The target is the GldM C-terminal domain-containing protein from Flavobacterium, a gliding motility-associated protein, and this sequence may be just one domain of it: MKRLLYIFLCLPLLHFSQKKDCIYDFEEKTDSTYIKATNEKLMYEKVFGNSKEFIQFKLINNNGVPTLSFQFIQKSQDFIPVTCFNNKSKIILQLEDGKIVSLISGIDEVCSNLTYIDSEKSNIRLLNGYFLFTKPNYESLKKSRITVMRVHFAGESKDYIISDELQSEILNQTLKPSRYFIENLECIE

The starting design is a 64-residue helical minibinder: DEEEEETLKKFRKFLKKFRKEHGGEEGKEILEYLEKHEKVFANIYKKFQKKNEDFEDFVFEYFQ

This is the structural model for those sequences.
């Protein structure tokens, strides 16, 4: 009787699918091409006065090569200076276990776009970059939370604290961006 | 497409040169990966050549 109870409790856990419920914005499969991309996930939110900054991630499988889509959004009633990526741009991830993972840009020079939202009397800049995961420590992303992200923009670098608990004002939710790769990297494998 | 074939042709020429210059165990692993994902890396190679940037530096940074 105790044996049957233990087996019953374990069976549901063992039969629970390890298949991630992945949500894709895009998937294209042809004889010669395979590309899929996950939906955006909020990784960073800073609200200060009339200004807001956001960072969002998407994961992309580009013909078997894992790629990160990095989206940087700035909103302000004030002027927003342009920010760019170039072929020297990088993302450096510090993991909780002390390991460092680097992501490198291909050669895509791109600068933030400027749009004005009249109903909010606000400027918005949007910058998208695409980064390849370098080989060293890549597997550690699946096992260790992100702590700090350093972004090398064209001409400057900035550090972003990646929280284990993000209280998002814009989404009115609590998120766990530190676990992003632990939870999502398998979606593009 | 004719442009894609030209891109692959130029990239394969780079791979031949790379094999000759970096024939050790590490170089062989890099070549295998670049060949496996030829379509992706040929397109990156094309962008580096257009900008007159060093693709070999990119390769070593990717695999470090």

The site is a patch of target strands and loops, with hydrophobic Val65, Ile104 and Leu132 alongside polar Asn62, Lys90 and Lys135. The binder meets it mainly through helices 3 and 4. A model's predictions supply every structure and every outcome here, and nothing is measured. Each mutant is made from the best design so far, called the parent, and compared with it.

## Mutant 1: position 5

Lysine in place of Glu5 scores about level with the parent, so the starting design stays. This helix 1 position makes no steady target contact with either charge. Binder Phe41 and Ile44 pick up contacts with target Leu132, to no evident benefit.

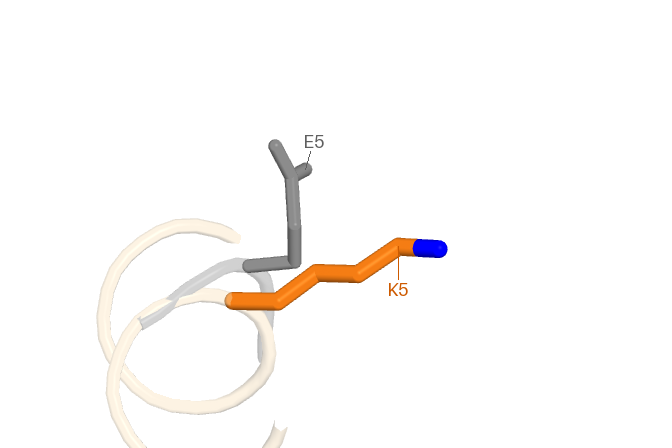
Lysine in place of Glu5, with no target residue near enough to draw; close-ups show the old side chain in gray, the new in orange and target residues in blue. In every panel, a dashed line is a polar contact in that particular model; only those that persist from model to model count as bonds in the text.

## Mutant 2: positions 37, 47 and 51

Valine in place of His37, isoleucine in place of Lys47 and tyrosine in place of Lys51 are together predicted to weaken binding greatly. In the parent, loop residue His37 hydrogen-bonds to the backbone of target Asn63 and rests against Gly64 and Val65. On helix 3, Lys47 lies against target Ile107, while Lys51 has no steady partner. The mutant cannot be placed reliably on the target, and no single change can be blamed.

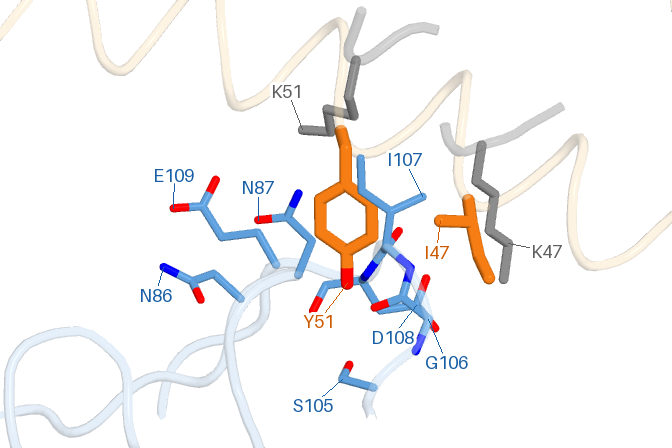
Tyrosine in place of Lys51 and isoleucine in place of Lys47, overlaid on the parent's pose near target Asn87, Ile107 and Asp108.

## Mutant 3: positions 47, 61 and 62

With glycine in place of Lys47, arginine in place of Glu61 and serine in place of Tyr62, the design scores far below the parent. On the parent's helix 4, Glu61 forms a salt bridge with target Lys90, and Tyr62 contacts target Ile104 and the stretch from Leu132 to Lys135. Arginine could repel Lys90, serine removes a broad ring, and glycine gives up the side chain that meets target Ile107. Any of these might matter, but the mutant has no dependable pose to inspect.

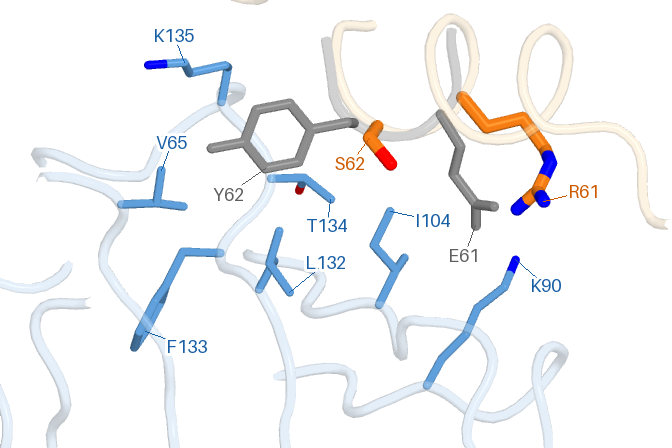
Serine in place of Tyr62 and arginine in place of Glu61, overlaid on the parent's pose beside target Lys90, Ile104 and Leu132 to Lys135.

## Mutant 4: position 60

Leucine in place of Phe60 leaves predicted binding about the same and is not kept. Although it sits on helix 4, neither side chain steadily touches the target. Binder Lys47 loses its contact with target Ile107, which suggests that this contact is worth little.

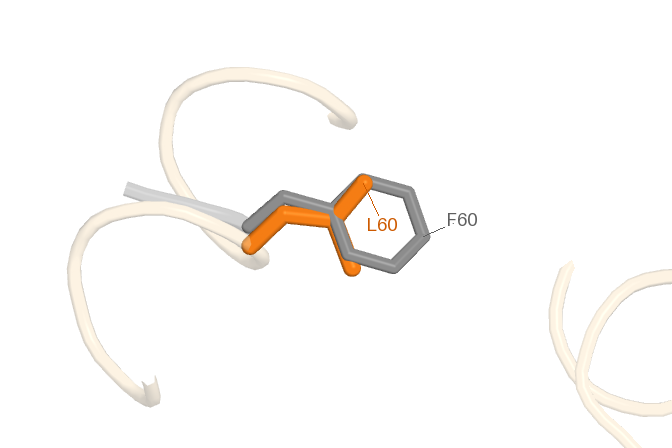
Leucine in place of Phe60, with no target residue close enough to show.

## Mutant 5: position 45

Phenylalanine in place of Tyr45 is predicted to impair binding. The change removes a hydroxyl from a helix 3 residue that has no steady target partner before or after, so the contacts do not explain the loss.

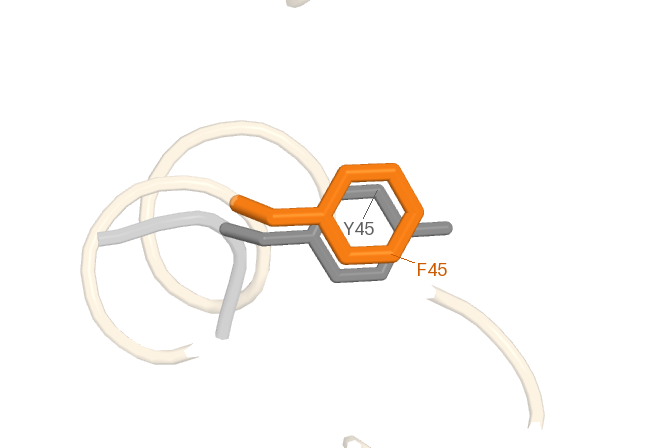
Phenylalanine in place of Tyr45, with no target residue in drawing range.

## Mutant 6: position 63

Tyrosine in place of Phe63 scores far below the parent. The original ring, on helix 4, lies against target Lys135, whose long hydrocarbon stem suits a nonpolar neighbor. The added hydroxyl may be hard to accommodate there, though the mutant's placement is too uncertain to tell.

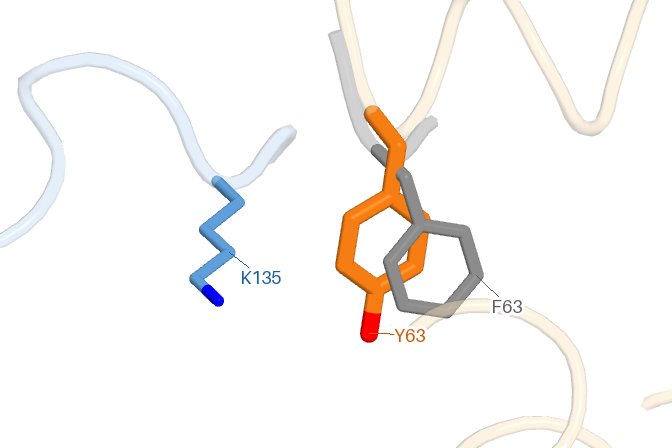
Tyrosine in place of Phe63, next to target Lys135.

## Mutant 7: positions 5, 46 and 48

Lysine in place of Glu5, glycine in place of Lys46 and tyrosine in place of Phe48 are predicted to strengthen binding, and all three pass into the new parent. Positions 5 and 46 have no steady target contacts. On helix 3, the ring at 48 goes from grazing target Gly106 to grazing Asn87. Binder Lys51 also settles against Asn87, while Lys47 and Tyr62 lose contact with target Ile107 and Phe133, respectively.

A better fit of helix 3 against the Asn87 loop is one possible reason. The position 5 change is neutral alone, but the other two are not separated, so the credit belongs to the set.

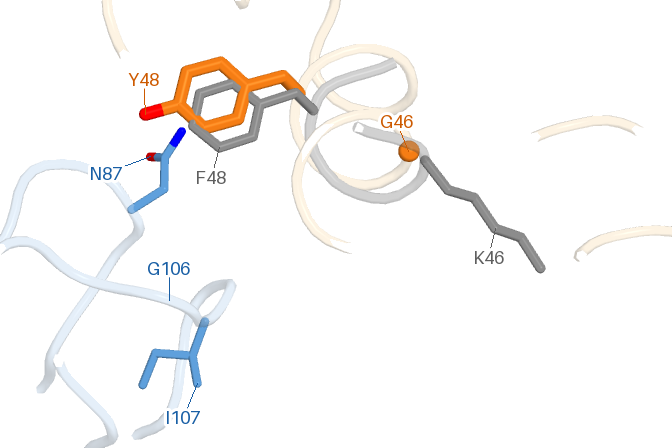
Tyrosine in place of Phe48 and glycine in place of Lys46, with target Asn87, Gly106 and Ile107.

## Mutant 8: positions 37, 53 and 62

Combining serine in place of His37, tyrosine in place of Glu53 and serine in place of Tyr62 is predicted to impair binding severely. In the current parent, loop residue Glu53 hydrogen-bonds to target Asn87 and forms a salt bridge with Lys88. The mutant removes that charge along with the contacting rings at 37 and 62, and no trustworthy pose emerges. Both mutants with serine at 62 fare badly, though neither isolates it.

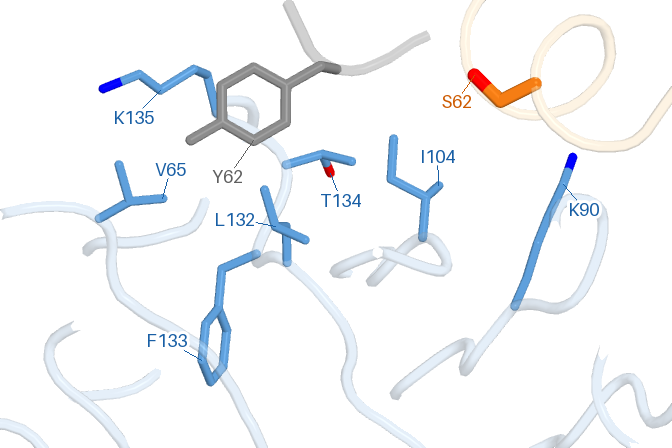
Serine in place of Tyr62, overlaid on the parent's pose among target Val65, Ile104 and Leu132 to Lys135.

## Mutant 9: position 53

Histidine in place of Glu53 scores below the parent. Histidine keeps a hydrogen bond to target Asn87 and leans against it, but the salt bridge to Lys88 disappears. Binder Lys51 also leaves Asn87, while Tyr62 regains target Phe133. The likely lesson is that the negative charge supplies something a hydrogen bond alone does not.

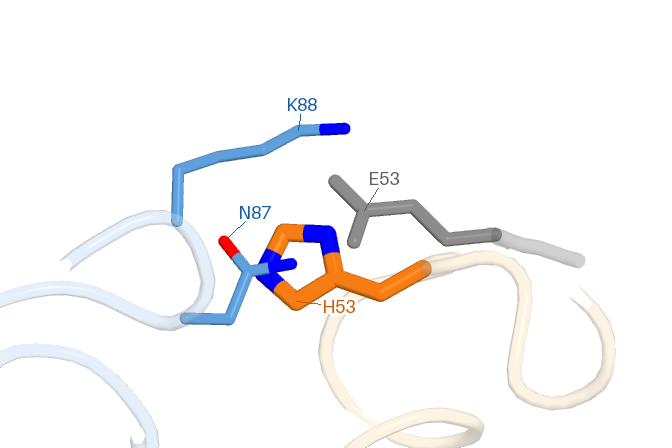
Histidine in place of Glu53, beside target Asn87 and Lys88.

## Mutant 10: positions 39, 41 and 53

Arginine in place of Lys39, tyrosine in place of Phe41 and glutamine in place of Glu53 are predicted to weaken binding sharply. On helix 3, position 39 loses its hydrogen bond to target Thr33, while the ring at 41 stays against target Val65. Glutamine at 53, like histidine, holds target Asn87 without the Lys88 salt bridge, and binder Lys51 again loses its contact. This fits a need for charge at 53, although the other changes may contribute.

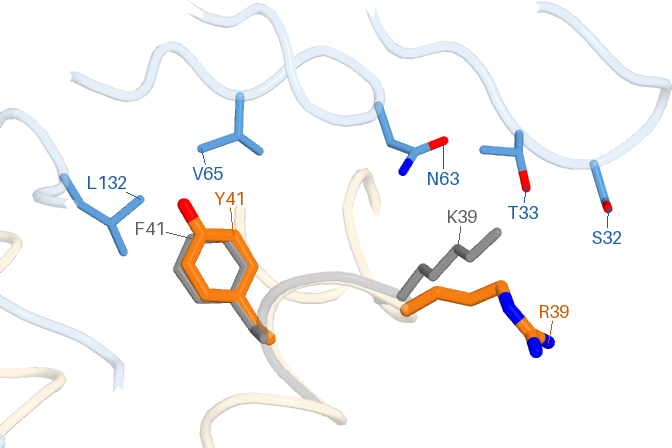
Arginine in place of Lys39 and tyrosine in place of Phe41, near target Thr33, Val65 and Leu132.

## Mutant 11: position 58

With methionine in place of Phe58, the design scores far below the parent. Both side chains reach target Ile104 from helix 4, so a rigid, flat ring may support that contact better than a flexible chain. Contacts around target Asn87 also rearrange: binder Tyr48 gains a hydrogen bond to its backbone, Glu53 trades its hydrogen bond for simple packing, and Lys51 lets go.

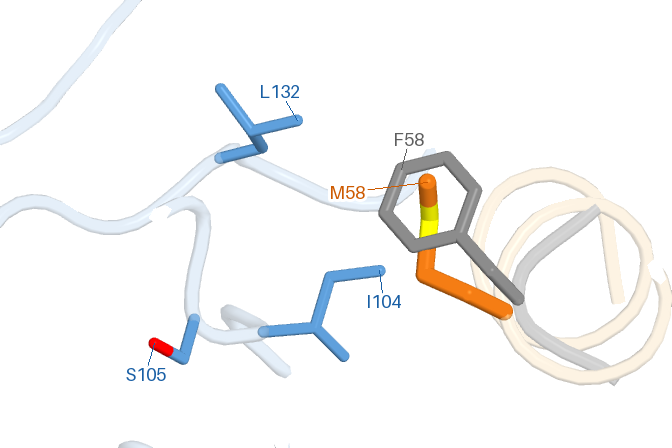
Methionine in place of Phe58, with target Ile104, Ser105 and Leu132.

## Mutant 12: position 47

Isoleucine in place of Lys47 is predicted to improve binding, and this mutant becomes the parent. The lysine's hydrogen bond to the backbone of target Gly106 gives way to packing against Asn87, Ile107 and Asp108. Elsewhere, binder Phe41, Ile44 and Tyr62 gain contacts with target Leu132, Gly106 and Phe133, respectively.

A compact hydrophobic side chain probably seats helix 3 more snugly on these loops. The same change is part of mutant 2, which shows how a poor combination can conceal a change that helps in another setting.

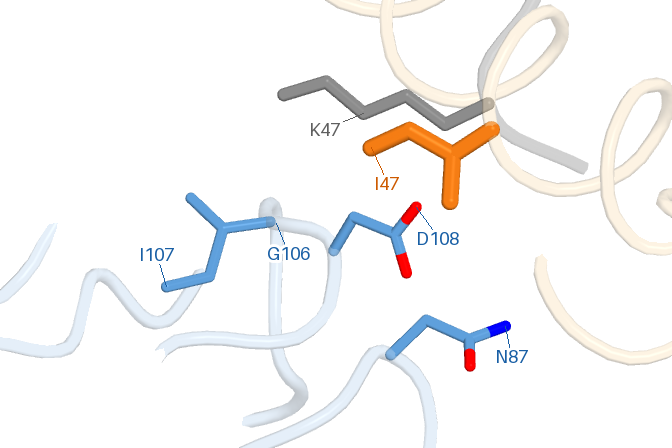
Isoleucine in place of Lys47, among target Asn87, Gly106, Ile107 and Asp108.

## Mutant 13: position 37

Tyrosine in place of His37 scores on a par with the parent, so histidine stays. Tyrosine still covers target Gly64 and Val65 but lacks the hydrogen bond to the Asn63 backbone. Either that bond matters little or the larger ring makes up for it.

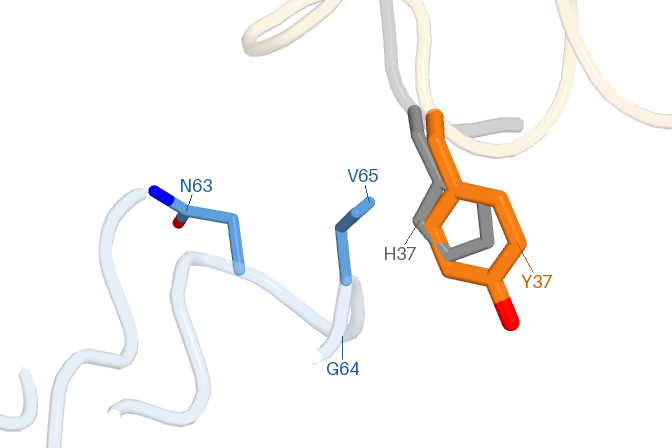
Tyrosine in place of His37, beside target Asn63, Gly64 and Val65.

## Mutant 14: position 61

Predicted binding hardly moves with tyrosine in place of Glu61, and the parent stands. The salt bridge to target Lys90 goes, but the ring lies against Lys90, Ser102, Ile104 and Thr134 and hydrogen-bonds to Ser102. Meanwhile, binder Tyr62 loses touch with target Ile104. The gains and losses seem to cancel.

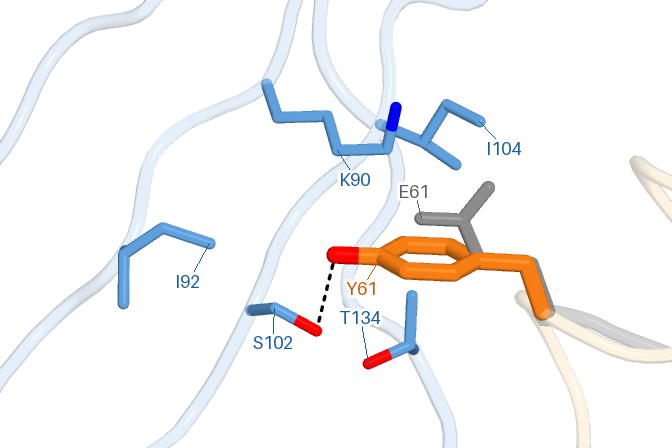
Tyrosine in place of Glu61, with target Lys90, Ser102, Ile104 and Thr134.

## Mutant 15: positions 44, 51 and 61

Phenylalanine in place of Ile44, arginine in place of Lys51 and glutamine in place of Glu61 together score far below the parent. Position 44 still meets target Gly106 and Leu132, but binder Phe41 loses Leu132, perhaps crowded out by the new ring. Arginine keeps the salt bridge that Lys51 now makes with target Asp108 and adds a hydrogen bond to Asn87. Glutamine only brushes the target, giving up the Lys90 salt bridge without tyrosine's compensating contacts. Positions 44 and 61 are plausible causes, but neither change is tested alone.

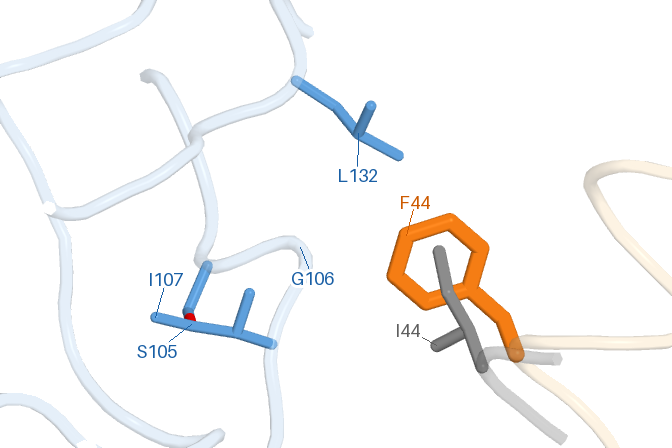
Phenylalanine in place of Ile44, near target Gly106, Ile107 and Leu132.

## Mutant 16: position 45

Phenylalanine in place of Tyr45, tried on the current parent, scores about the same and is not adopted. Again, neither residue has a steady target contact. The penalty seen in mutant 5 may therefore depend on the surrounding sequence.

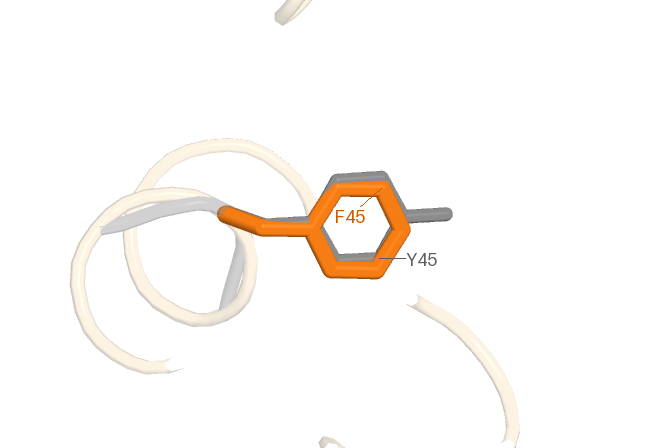
Phenylalanine in place of Tyr45, with no target residue near enough to appear.

## Mutant 17: position 64

Methionine in place of Gln64 is predicted neither to strengthen nor to weaken binding, and glutamine remains. The binder's last residue only skims target Pro136 in either form, so extra hydrophobicity probably has little to work with.

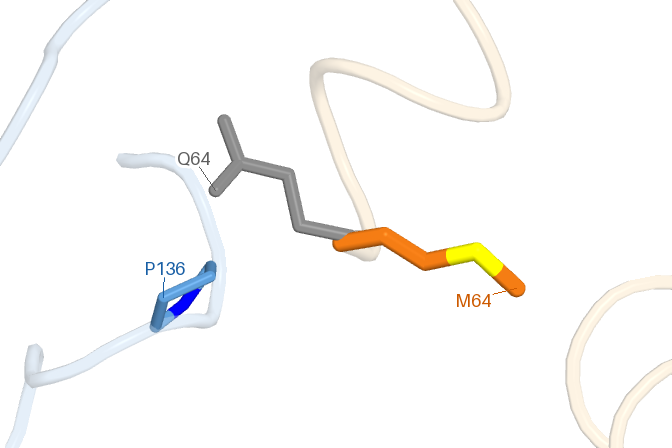
Methionine in place of Gln64, near target Pro136.

## Mutant 18: position 63

With methionine in place of Phe63, the design roughly ties with the parent, which is retained. Methionine lies against target Lys135 as the ring does. Taken with mutant 6, this suggests that nonpolar character matters more than aromaticity here, although the two have different parents.

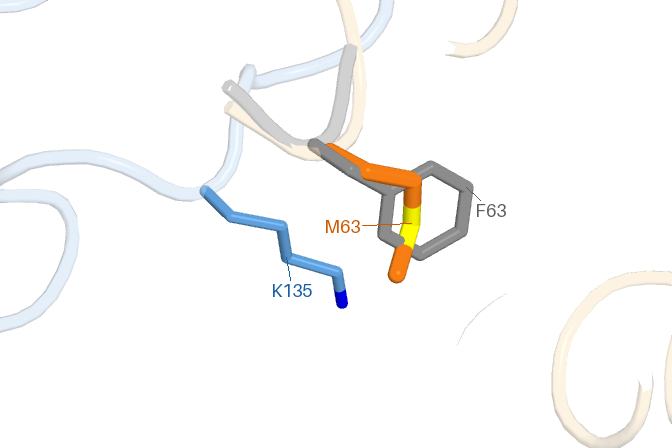
Methionine in place of Phe63, next to target Lys135.

## The resulting design

The best design overall is mutant 12: DEEEKETLKKFRKFLKKFRKEHGGEEGKEILEYLEKHEKVFANIYGIYQKKNEDFEDFVFEYFQ

It scores far above the starting design, and its interface is predicted with confidence. It carries lysine in place of Glu5, glycine in place of Lys46, isoleucine in place of Lys47 and tyrosine in place of Phe48.

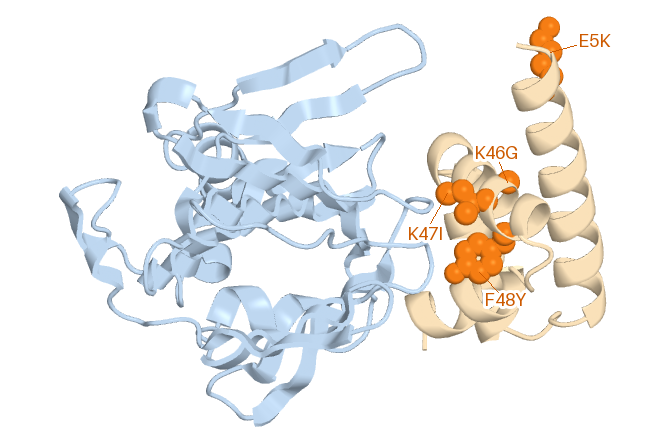
The whole final complex, with the target in pale blue, the binder in pale orange and the side chains that differ from the start as orange spheres.

## What this target wants

The predictions favor a hydrophobic center. On helix 4, that means an aromatic ring at 58 against target Ile104, probably tyrosine at 62 along target Leu132 to Lys135, and phenylalanine or methionine at 63. On helix 3, Val40, Phe41 and Ile44 cover target Val65, Leu132 and Gly106, while isoleucine at 47 suits the target's Ile107 loop better than lysine does.

Around that center, they favor complementary polar groups: Glu53 facing target Asn87 and Lys88, and either glutamate or tyrosine at 61 facing target Lys90. Histidine or tyrosine serves at 37. The best design also pairs Tyr33, Lys39, Tyr48 and Lys51 with target Lys135, Thr33, Lys88 and Asp108, respectively, though their separate contributions are untested.

The single changes predicted to be most harmful are methionine at 58 and tyrosine at 63, and removing the charge at 53 also looks unwise. Serine at 62, small residues at 37, extra bulk at 44 and glutamine at 61 deserve caution, on the weaker evidence of combined changes.